Student: The target is interleukin-17C from Gadiformes: MSIHMFHTQLLVVLLGVSCVAVRANASHCYDEEQLEERAQKELKRLHQHFLDPKPEPAGPAAAPGGRCPVGLYAGLSSQPLHTRSISPWRYVYDTDKDRFPRRISVAECLCGGCITLRPGEDTAAEDFTYLSAAVLQHRLVLKKELCKDGRYRLVPHDQAVAVGCTCATPNY

The starting nanobody, numbered sequentially like the target, is: EVQLVESGGGLVQAGGSLRLSCVASGITSKLLQMAWYRQPPGNERDWVATILDDRTYYADSVKGRFTVSRDNAKNTLYLQMNSLEPEDTATYYCWDVNRDIWGQGTLVTVSS

Folding the sequences together gives this model.
Amino acid sequence: MSIHMFHTQLLVVLLGVSCVAVRANASHCYDEEQLEERAQKELKRLHQHFLDPKPEPAGPAAAPGGRCPVGLYAGLSSQPLHTRSISPWRYVYDTDKDRFPRRISVAECLCGGCITLRPGEDTAAEDFTYLSAAVLQHRLVLKKELCKDGRYRLVPHDQAVAVGCTCATPNY
Amino acid sequence: EVQLVESGGGLVQAGGSLRLSCVASGITSKLLQMAWYRQPPGNERDWVATILDDRTYYADSVKGRFTVSRDNAKNTLYLQMNSLEPEDTATYYCWDVNRDIWGQGTLVTVSS
Repeated sequence: MSIHMFHTQLLVVLLGVSCVAVRANASHCYDEEQLEERAQKELKRLHQHFLDPKPEPAGPAAAPGGRCPVGLYAGLSSQPLHTRSISPWRYVYDTDKDRFPRRISVAECLCGGCITLRPGEDTAAEDFTYLSAAVLQHRLVLKKELCKDGRYRLVPHDQAVAVGCTCATPNY
Repeated sequence: EVQLVESGGGLVQAGGSLRLSCVASGITSKLLQMAWYRQPPGNERDWVATILDDRTYYADSVKGRFTVSRDNAKNTLYLQMNSLEPEDTATYYCWDVNRDIWGQGTLVTVSS
């Protein structure tokens, strides 16, 4: 039997023991006035403080009458990457009063298909042989949950968040 | 182990209407992006409609006649089909785009 395998396993076990305190905090009930502060501390402790992209004001990606910006910009690479994609998206706020953070940025696909050049033409069009698909990232958030005493606890919750859109073909 | 089950297909005369349903089971989160495709007899699957959050998109051949919608509380996707034509005859499939899961399909036959 290898002595090196035994030492490696012992080190991993010792490092894992320090996680017990996290579970005790999740069972504690707070007054509603304490929730924001406690949630911010817990999210920071769990390394869940993200730099969310900010929603953009109305701009080139917000075309009139439709949101799929099939027109190509003649400008250089001054536009953000997400507006130069053939599966472009914008950022919008998702707001949930029972979640911490209350507001997160999510991607909203601007097209149903993808932007392609038509054969023999100089102009782009929306091509529905492809599909703009949201790319999801799972993110840990805290949800407000009612205790029996009328106060609240903060419960970890896995939330799927759209972080961008990609152009895909169906798998049939 | 998410499953999609389509229903509501059948035989209908041209000019008639049908509403298809696609019920998702085994879902623990919202349906985010869903689509309807159809496969005419002897042909490849064709895109019909997509719903992405609150936005809907339609193939030119069905625009104005078909409406896609969903009820997130019931995890159900709908396709309302009006003014049906014989060319709409196909097996209709729903697709959960993000989970990459297809239903088994429901047959729609439009007689002239």

Tutor: Every structure and binding outcome here is a computer prediction rather than a measurement.

Student: Which way does affinity move with Q to K at position 33, L to W at position 52, R to E at position 55 and N to F at position 98?

Tutor: Downward, as predicted, and the mutant has no reliable pose. In the parent, Q33 and N98 hydrogen-bond to the target's backbone, L52 rests on target C109, and R55 forms a salt bridge with target E108. Glutamate at 55 could repel E108, but no change is tested alone.

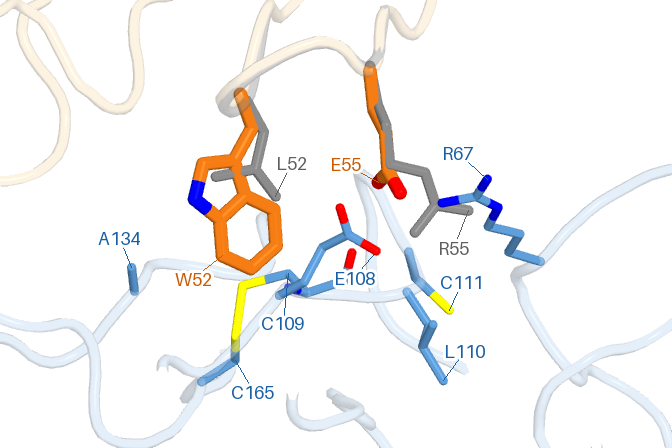
R to E at position 55 and L to W at position 52, overlaid on the parent's pose near target E108 and C109, with old side chains gray, new ones orange and target residues blue. Each close-up shows one of several predicted models, with close polar atoms joined by dashes; the text follows the consensus of the predictions, so the two can differ.

Student: Does binding improve on the parent with R to Y at position 55, W to R at position 95 and N to L at position 98?

Tutor: No, predicted binding declines, with no dependable pose. Tyrosine cannot keep the salt bridge, leucine lacks N98's hydrogen-bonding group, and arginine puts charge where W95 covers the target's nonpolar L131 and P170. Any of these could matter.

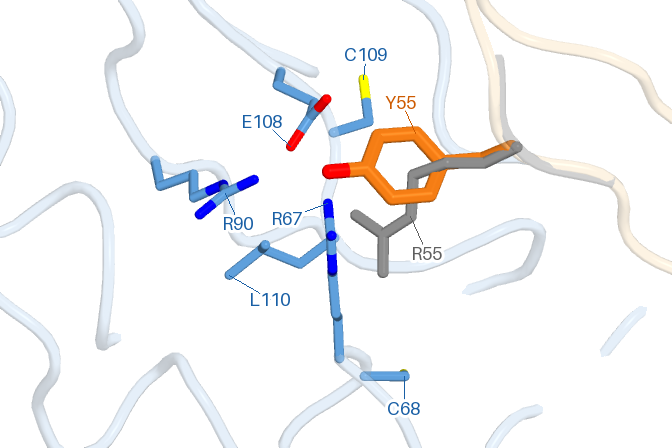
R to Y at position 55, overlaid on the parent's pose near target E108 and C109.

Student: Categorise Q to N at position 33, D to T at position 53, D to Y at position 54 and D to N at position 100.

Tutor: Affinity-enhancing in the model, so this becomes the parent. In the CDR2 loop, neither aspartate had a steady contact; now Y54 lies against target V106 and A162, and T53 grazes target L136. The shorter N33 keeps the hydrogen bond to target A134's backbone, while N98 and position 100 lose their bonds. Shedding charge beside a nonpolar patch may help, but the pose also shifts, so the cause is uncertain.

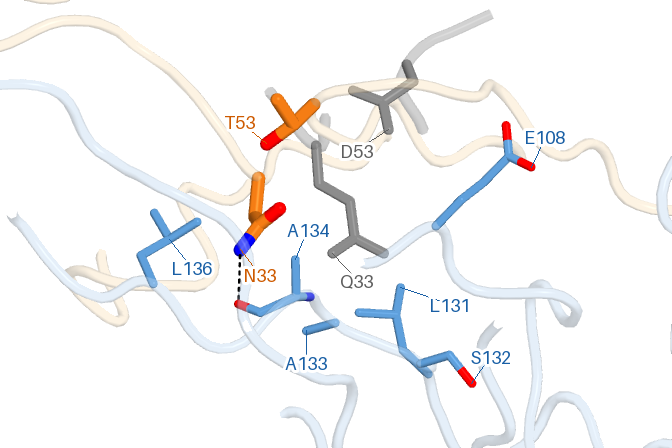
Q to N at position 33 and D to T at position 53, near target A133, A134 and L136.

Student: Should I worry about Y to H at position 54 with Y to F at position 57?

Tutor: No, predicted binding stays about level, and the parent is kept. H54 gives up the contacts with target V106 and A162. F57 lacks the hydroxyl for bonding to target C109's backbone, but its ring still covers target C111 and G112. Neither lost interaction appears essential.

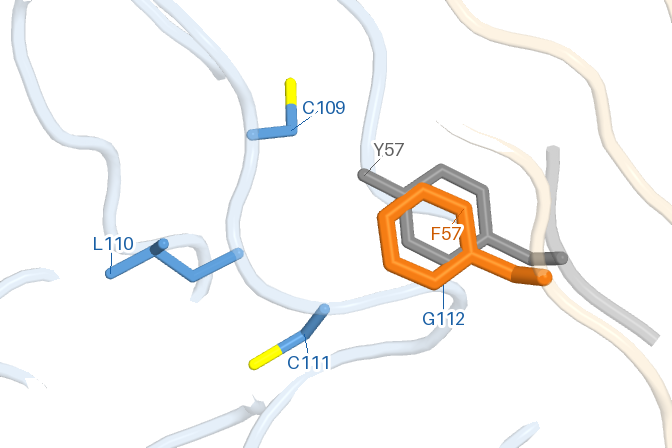
Y to F at position 57, beside target C109, C111 and G112.

Student: What is the impact of L to I at position 32, Y to L at position 57, W to M at position 95 and N to Y at position 98?

Tutor: Predicted binding strength falls sharply, and no credible pose remains. The parent's L32 sits on target L136, Y57 on target C111 and G112, and W95 on target T169 and P170. Losing broad, flat rings may be costly, though the other changes could contribute.

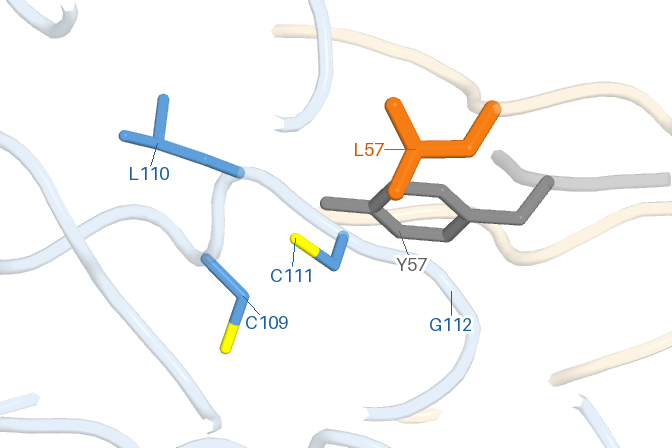
Y to L at position 57, beside target C109, C111 and G112.

Student: In which direction does R to K at position 55 shift affinity?

Tutor: Steeply downward in the prediction, leaving no trustworthy pose. R55 lies against target E108 and hydrogen-bonds to the backbone of target G66 and C109. Lysine keeps the charge, so I infer that arginine's reach and branched hydrogen-bonding tip matter. That also fits the earlier mutants with glutamate and tyrosine here.

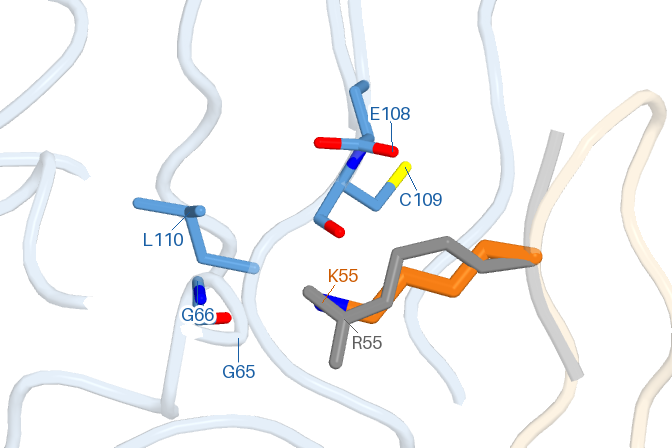
R to K at position 55, overlaid on the parent's pose near target G66, E108 and C109.

Student: Do T to R at position 53 and Y to W at position 54 improve on the parent?

Tutor: No, modelled binding is far weaker, and the pose is unresolved. T53 only brushes target L136, while Y54 rests on target V106 and A162. A charge may suit this nonpolar patch poorly, or tryptophan may crowd it.

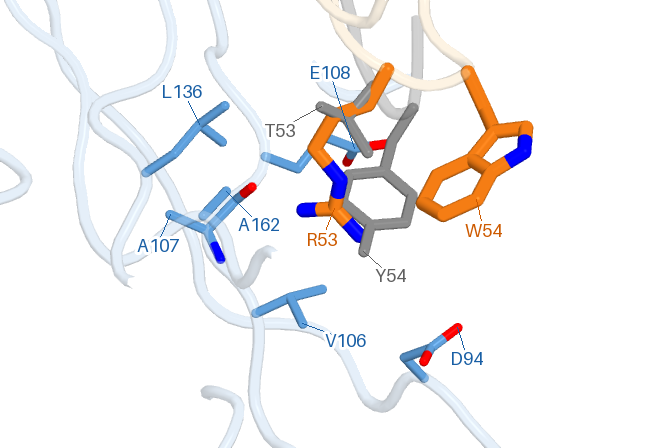
T to R at position 53 and Y to W at position 54, overlaid on the parent's pose near target V106, L136 and A162.

Student: How would you class N to R at position 33, Y to D at position 54, N to D at position 98 and N to D at position 100?

Tutor: Strongly affinity-reducing, by prediction, with no settled pose. The starting design already has aspartate at 54 and 100, so suspicion leans toward the others. Arginine may be too long for the spot where N33 bonds to target A134, and D98 brings charge near target L136.

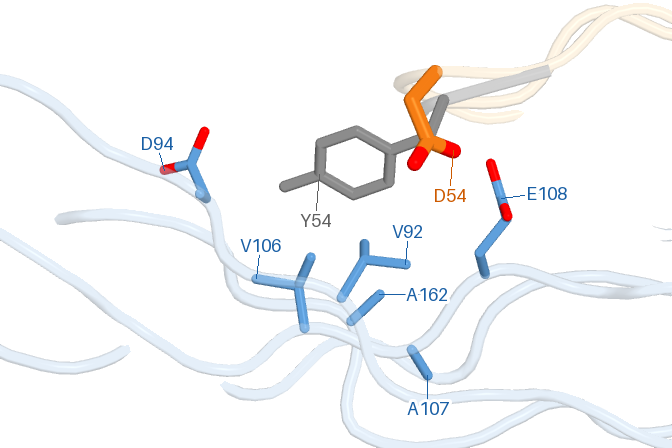
Y to D at position 54, overlaid on the parent's pose near target D94, V106 and A162.

Student: Could T to E at position 28 wreck binding?

Tutor: No, it is expected to enhance it, and the mutant becomes the parent. Neither residue at this CDR1 position steadily touches the target, so contacts don't explain the gain.

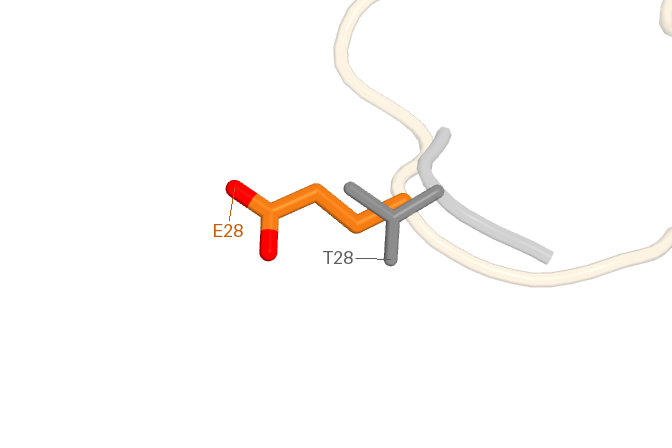
T to E at position 28, with no target residue close enough to show.

Student: What does K to Y at position 30 do to binding strength?

Tutor: It lowers it in the model, so the parent stays. K30 has no steady contact, and Y30 merely skims target D158. Elsewhere, N33 gains packing on target A134 while R55 loses a hydrogen bond to target G65's backbone. These shifts offer no clear explanation.

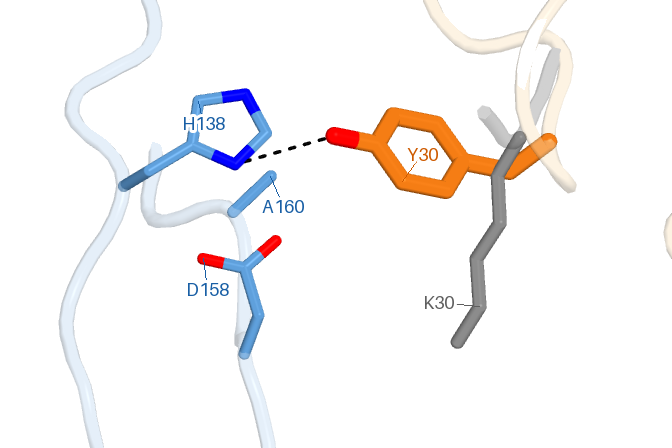
K to Y at position 30, near target H138, D158 and A160.

Student: Where does affinity go with N to D at position 33, T to S at position 53, Y to W at position 57 and N to Q at position 100?

Tutor: Far downward, the model suggests, with no convincing pose. Aspartate cannot donate a side-chain hydrogen bond as N33 can to target A134's backbone, which is one possible cause. Y57 bonds to target C109, while T53 and N100 make only glancing contacts.

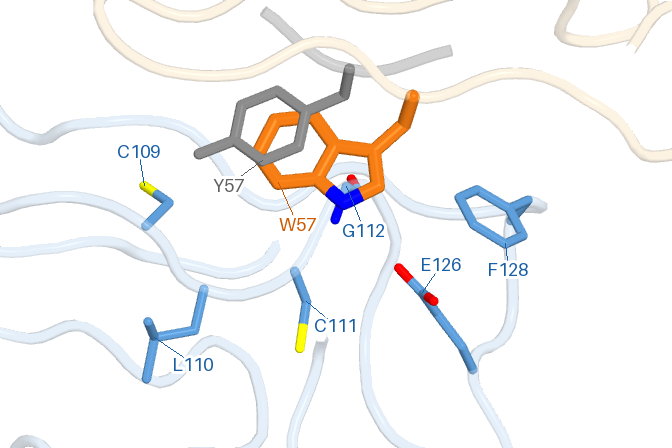
Y to W at position 57, near target C109, C111 and G112.

Student: Compared with the parent, is binding better with T to S at position 53 and Y to T at position 54?

Tutor: No, it is predicted to be much worse, without a reliable pose. Serine removes a methyl near target L136, and threonine removes the ring lying on target D94, V106 and A162. Since the H54 mutant tolerates losing contacts there, lost packing at 54 is probably not the whole explanation.

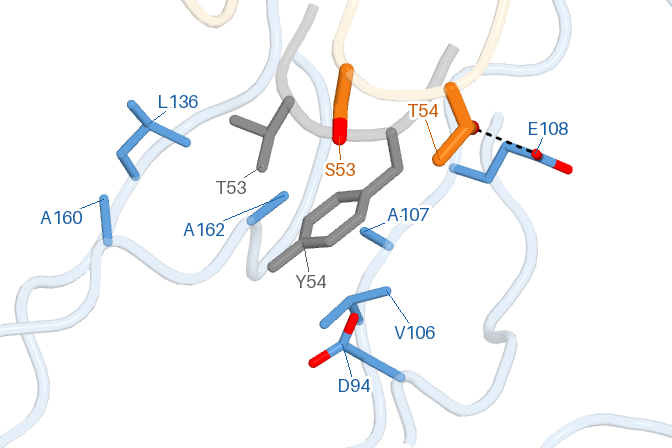
Y to T at position 54 and T to S at position 53, near target V106, L136 and A162.

Student: Categorise K to Y at position 30, T to S at position 50 and L to I at position 52.

Tutor: Strongly affinity-enhancing in the prediction, giving a new parent. L52 touched target C109 and A133; I52 sits on A133 and A134, where N33 now packs too. S50 eases off target L131, Y30 grazes target D158, and Y54 leaves target D94 and A162. Since Y30 alone is unfavorable, I suspect a better fit from the CDR2 changes, though neither is isolated.

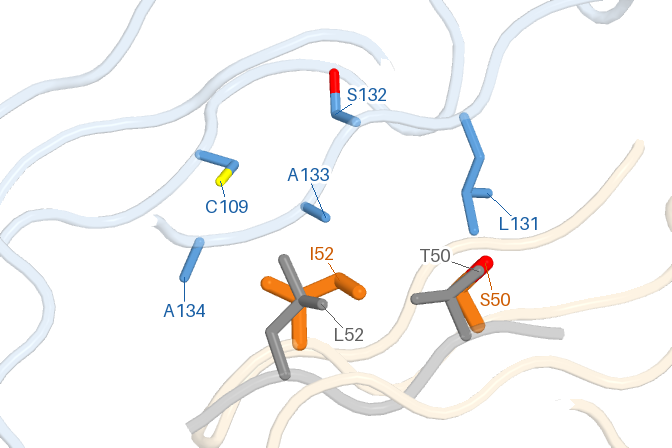
L to I at position 52 and T to S at position 50, near target L131, A133 and A134.

Student: Is Y to W at position 57, by itself, cause for worry?

Tutor: No, it seems to leave predicted binding alone, and the parent keeps Y57. Tryptophan loses the bond to target C109 but still covers target C111 and G112. R55 loses both its salt bridge with target E108 and its closeness to the like-charged target R90. As with phenylalanine, an aromatic face appears sufficient at 57.

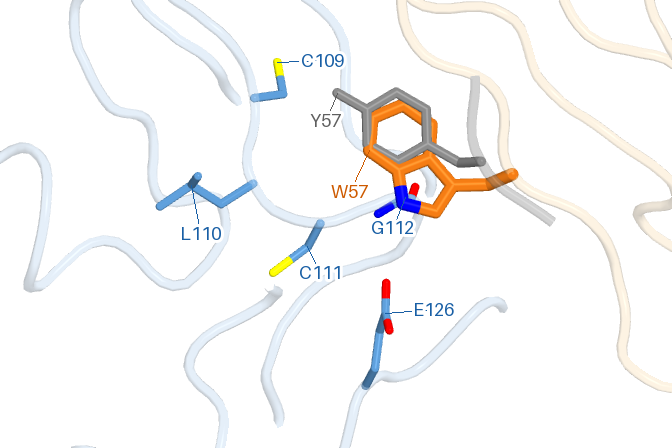
Y to W at position 57, near target L110, C111 and G112.

Student: Identify the impact of L to S at position 31 and T to Y at position 53.

Tutor: Predicted binding strength increases, and both changes are kept. Position 31 has no steady contact either way. T53 had only light contacts, whereas Y53 spreads over target V106, L136, A160, V161 and A162 and hydrogen-bonds to A160's backbone. A ring filling this nonpolar patch is the likely reason, though it isn't tested alone. Elsewhere, V97 gains contact with target L131, and R45 loses its backbone bond to target Y172.

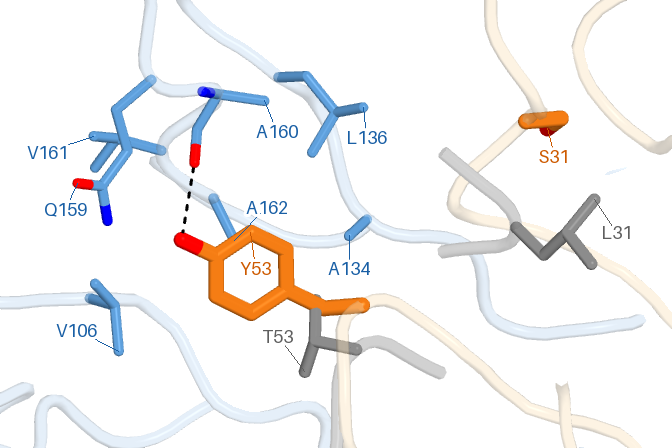
T to Y at position 53 and L to S at position 31, with target V106, L136, A160 and A162.

Student: Which design is best overall?

Tutor: That last mutant, predicted to bind far better than the start, with a confidently modelled interface: EVQLVESGGGLVQAGGSLRLSCVASGIESYSLNMAWYRQPPGNERDWVASIIYYRTYYADSVKGRFTVSRDNAKNTLYLQMNSLEPEDTATYYCWDVNRNIWGQGTLVTVSS

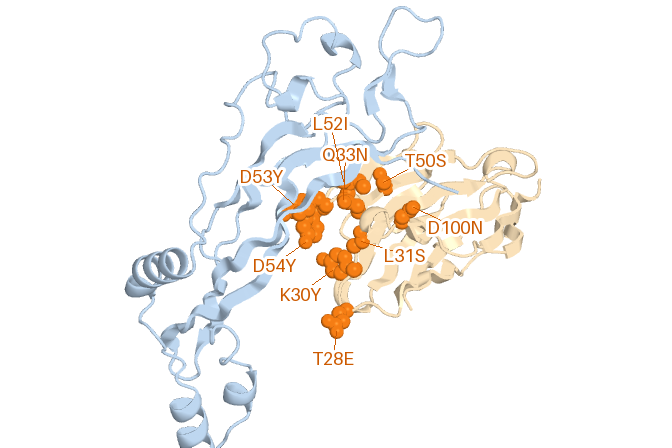
The final complex, with the target pale blue, the binder pale orange and side chains that differ from the start as orange spheres.

Student: What does this target want from a binder?

Tutor: The predictions favor nonpolar packing combined with hydrogen bonds to the target's backbone. The clearest preference is arginine at 55, pairing with target E108 and bonding to target G65, G66 and C109. They also favor tyrosine at 53 on the patch around target V106 and A162, and an aromatic ring at 57 over target C111 and G112.

In the best model, compact N33 and I52 meet target A133 and A134, and L32 covers target L136. W47, W95 and V97 gather around target L131, while framework Y37, R45 and W102 hold the stretch from target P170 to Y172.

The predictions argue against replacing R55, even with lysine. More tentatively, because those changes come in groups, they disfavor charge at 33 or 53, serine at 53, and losing the ring at 57 or 95.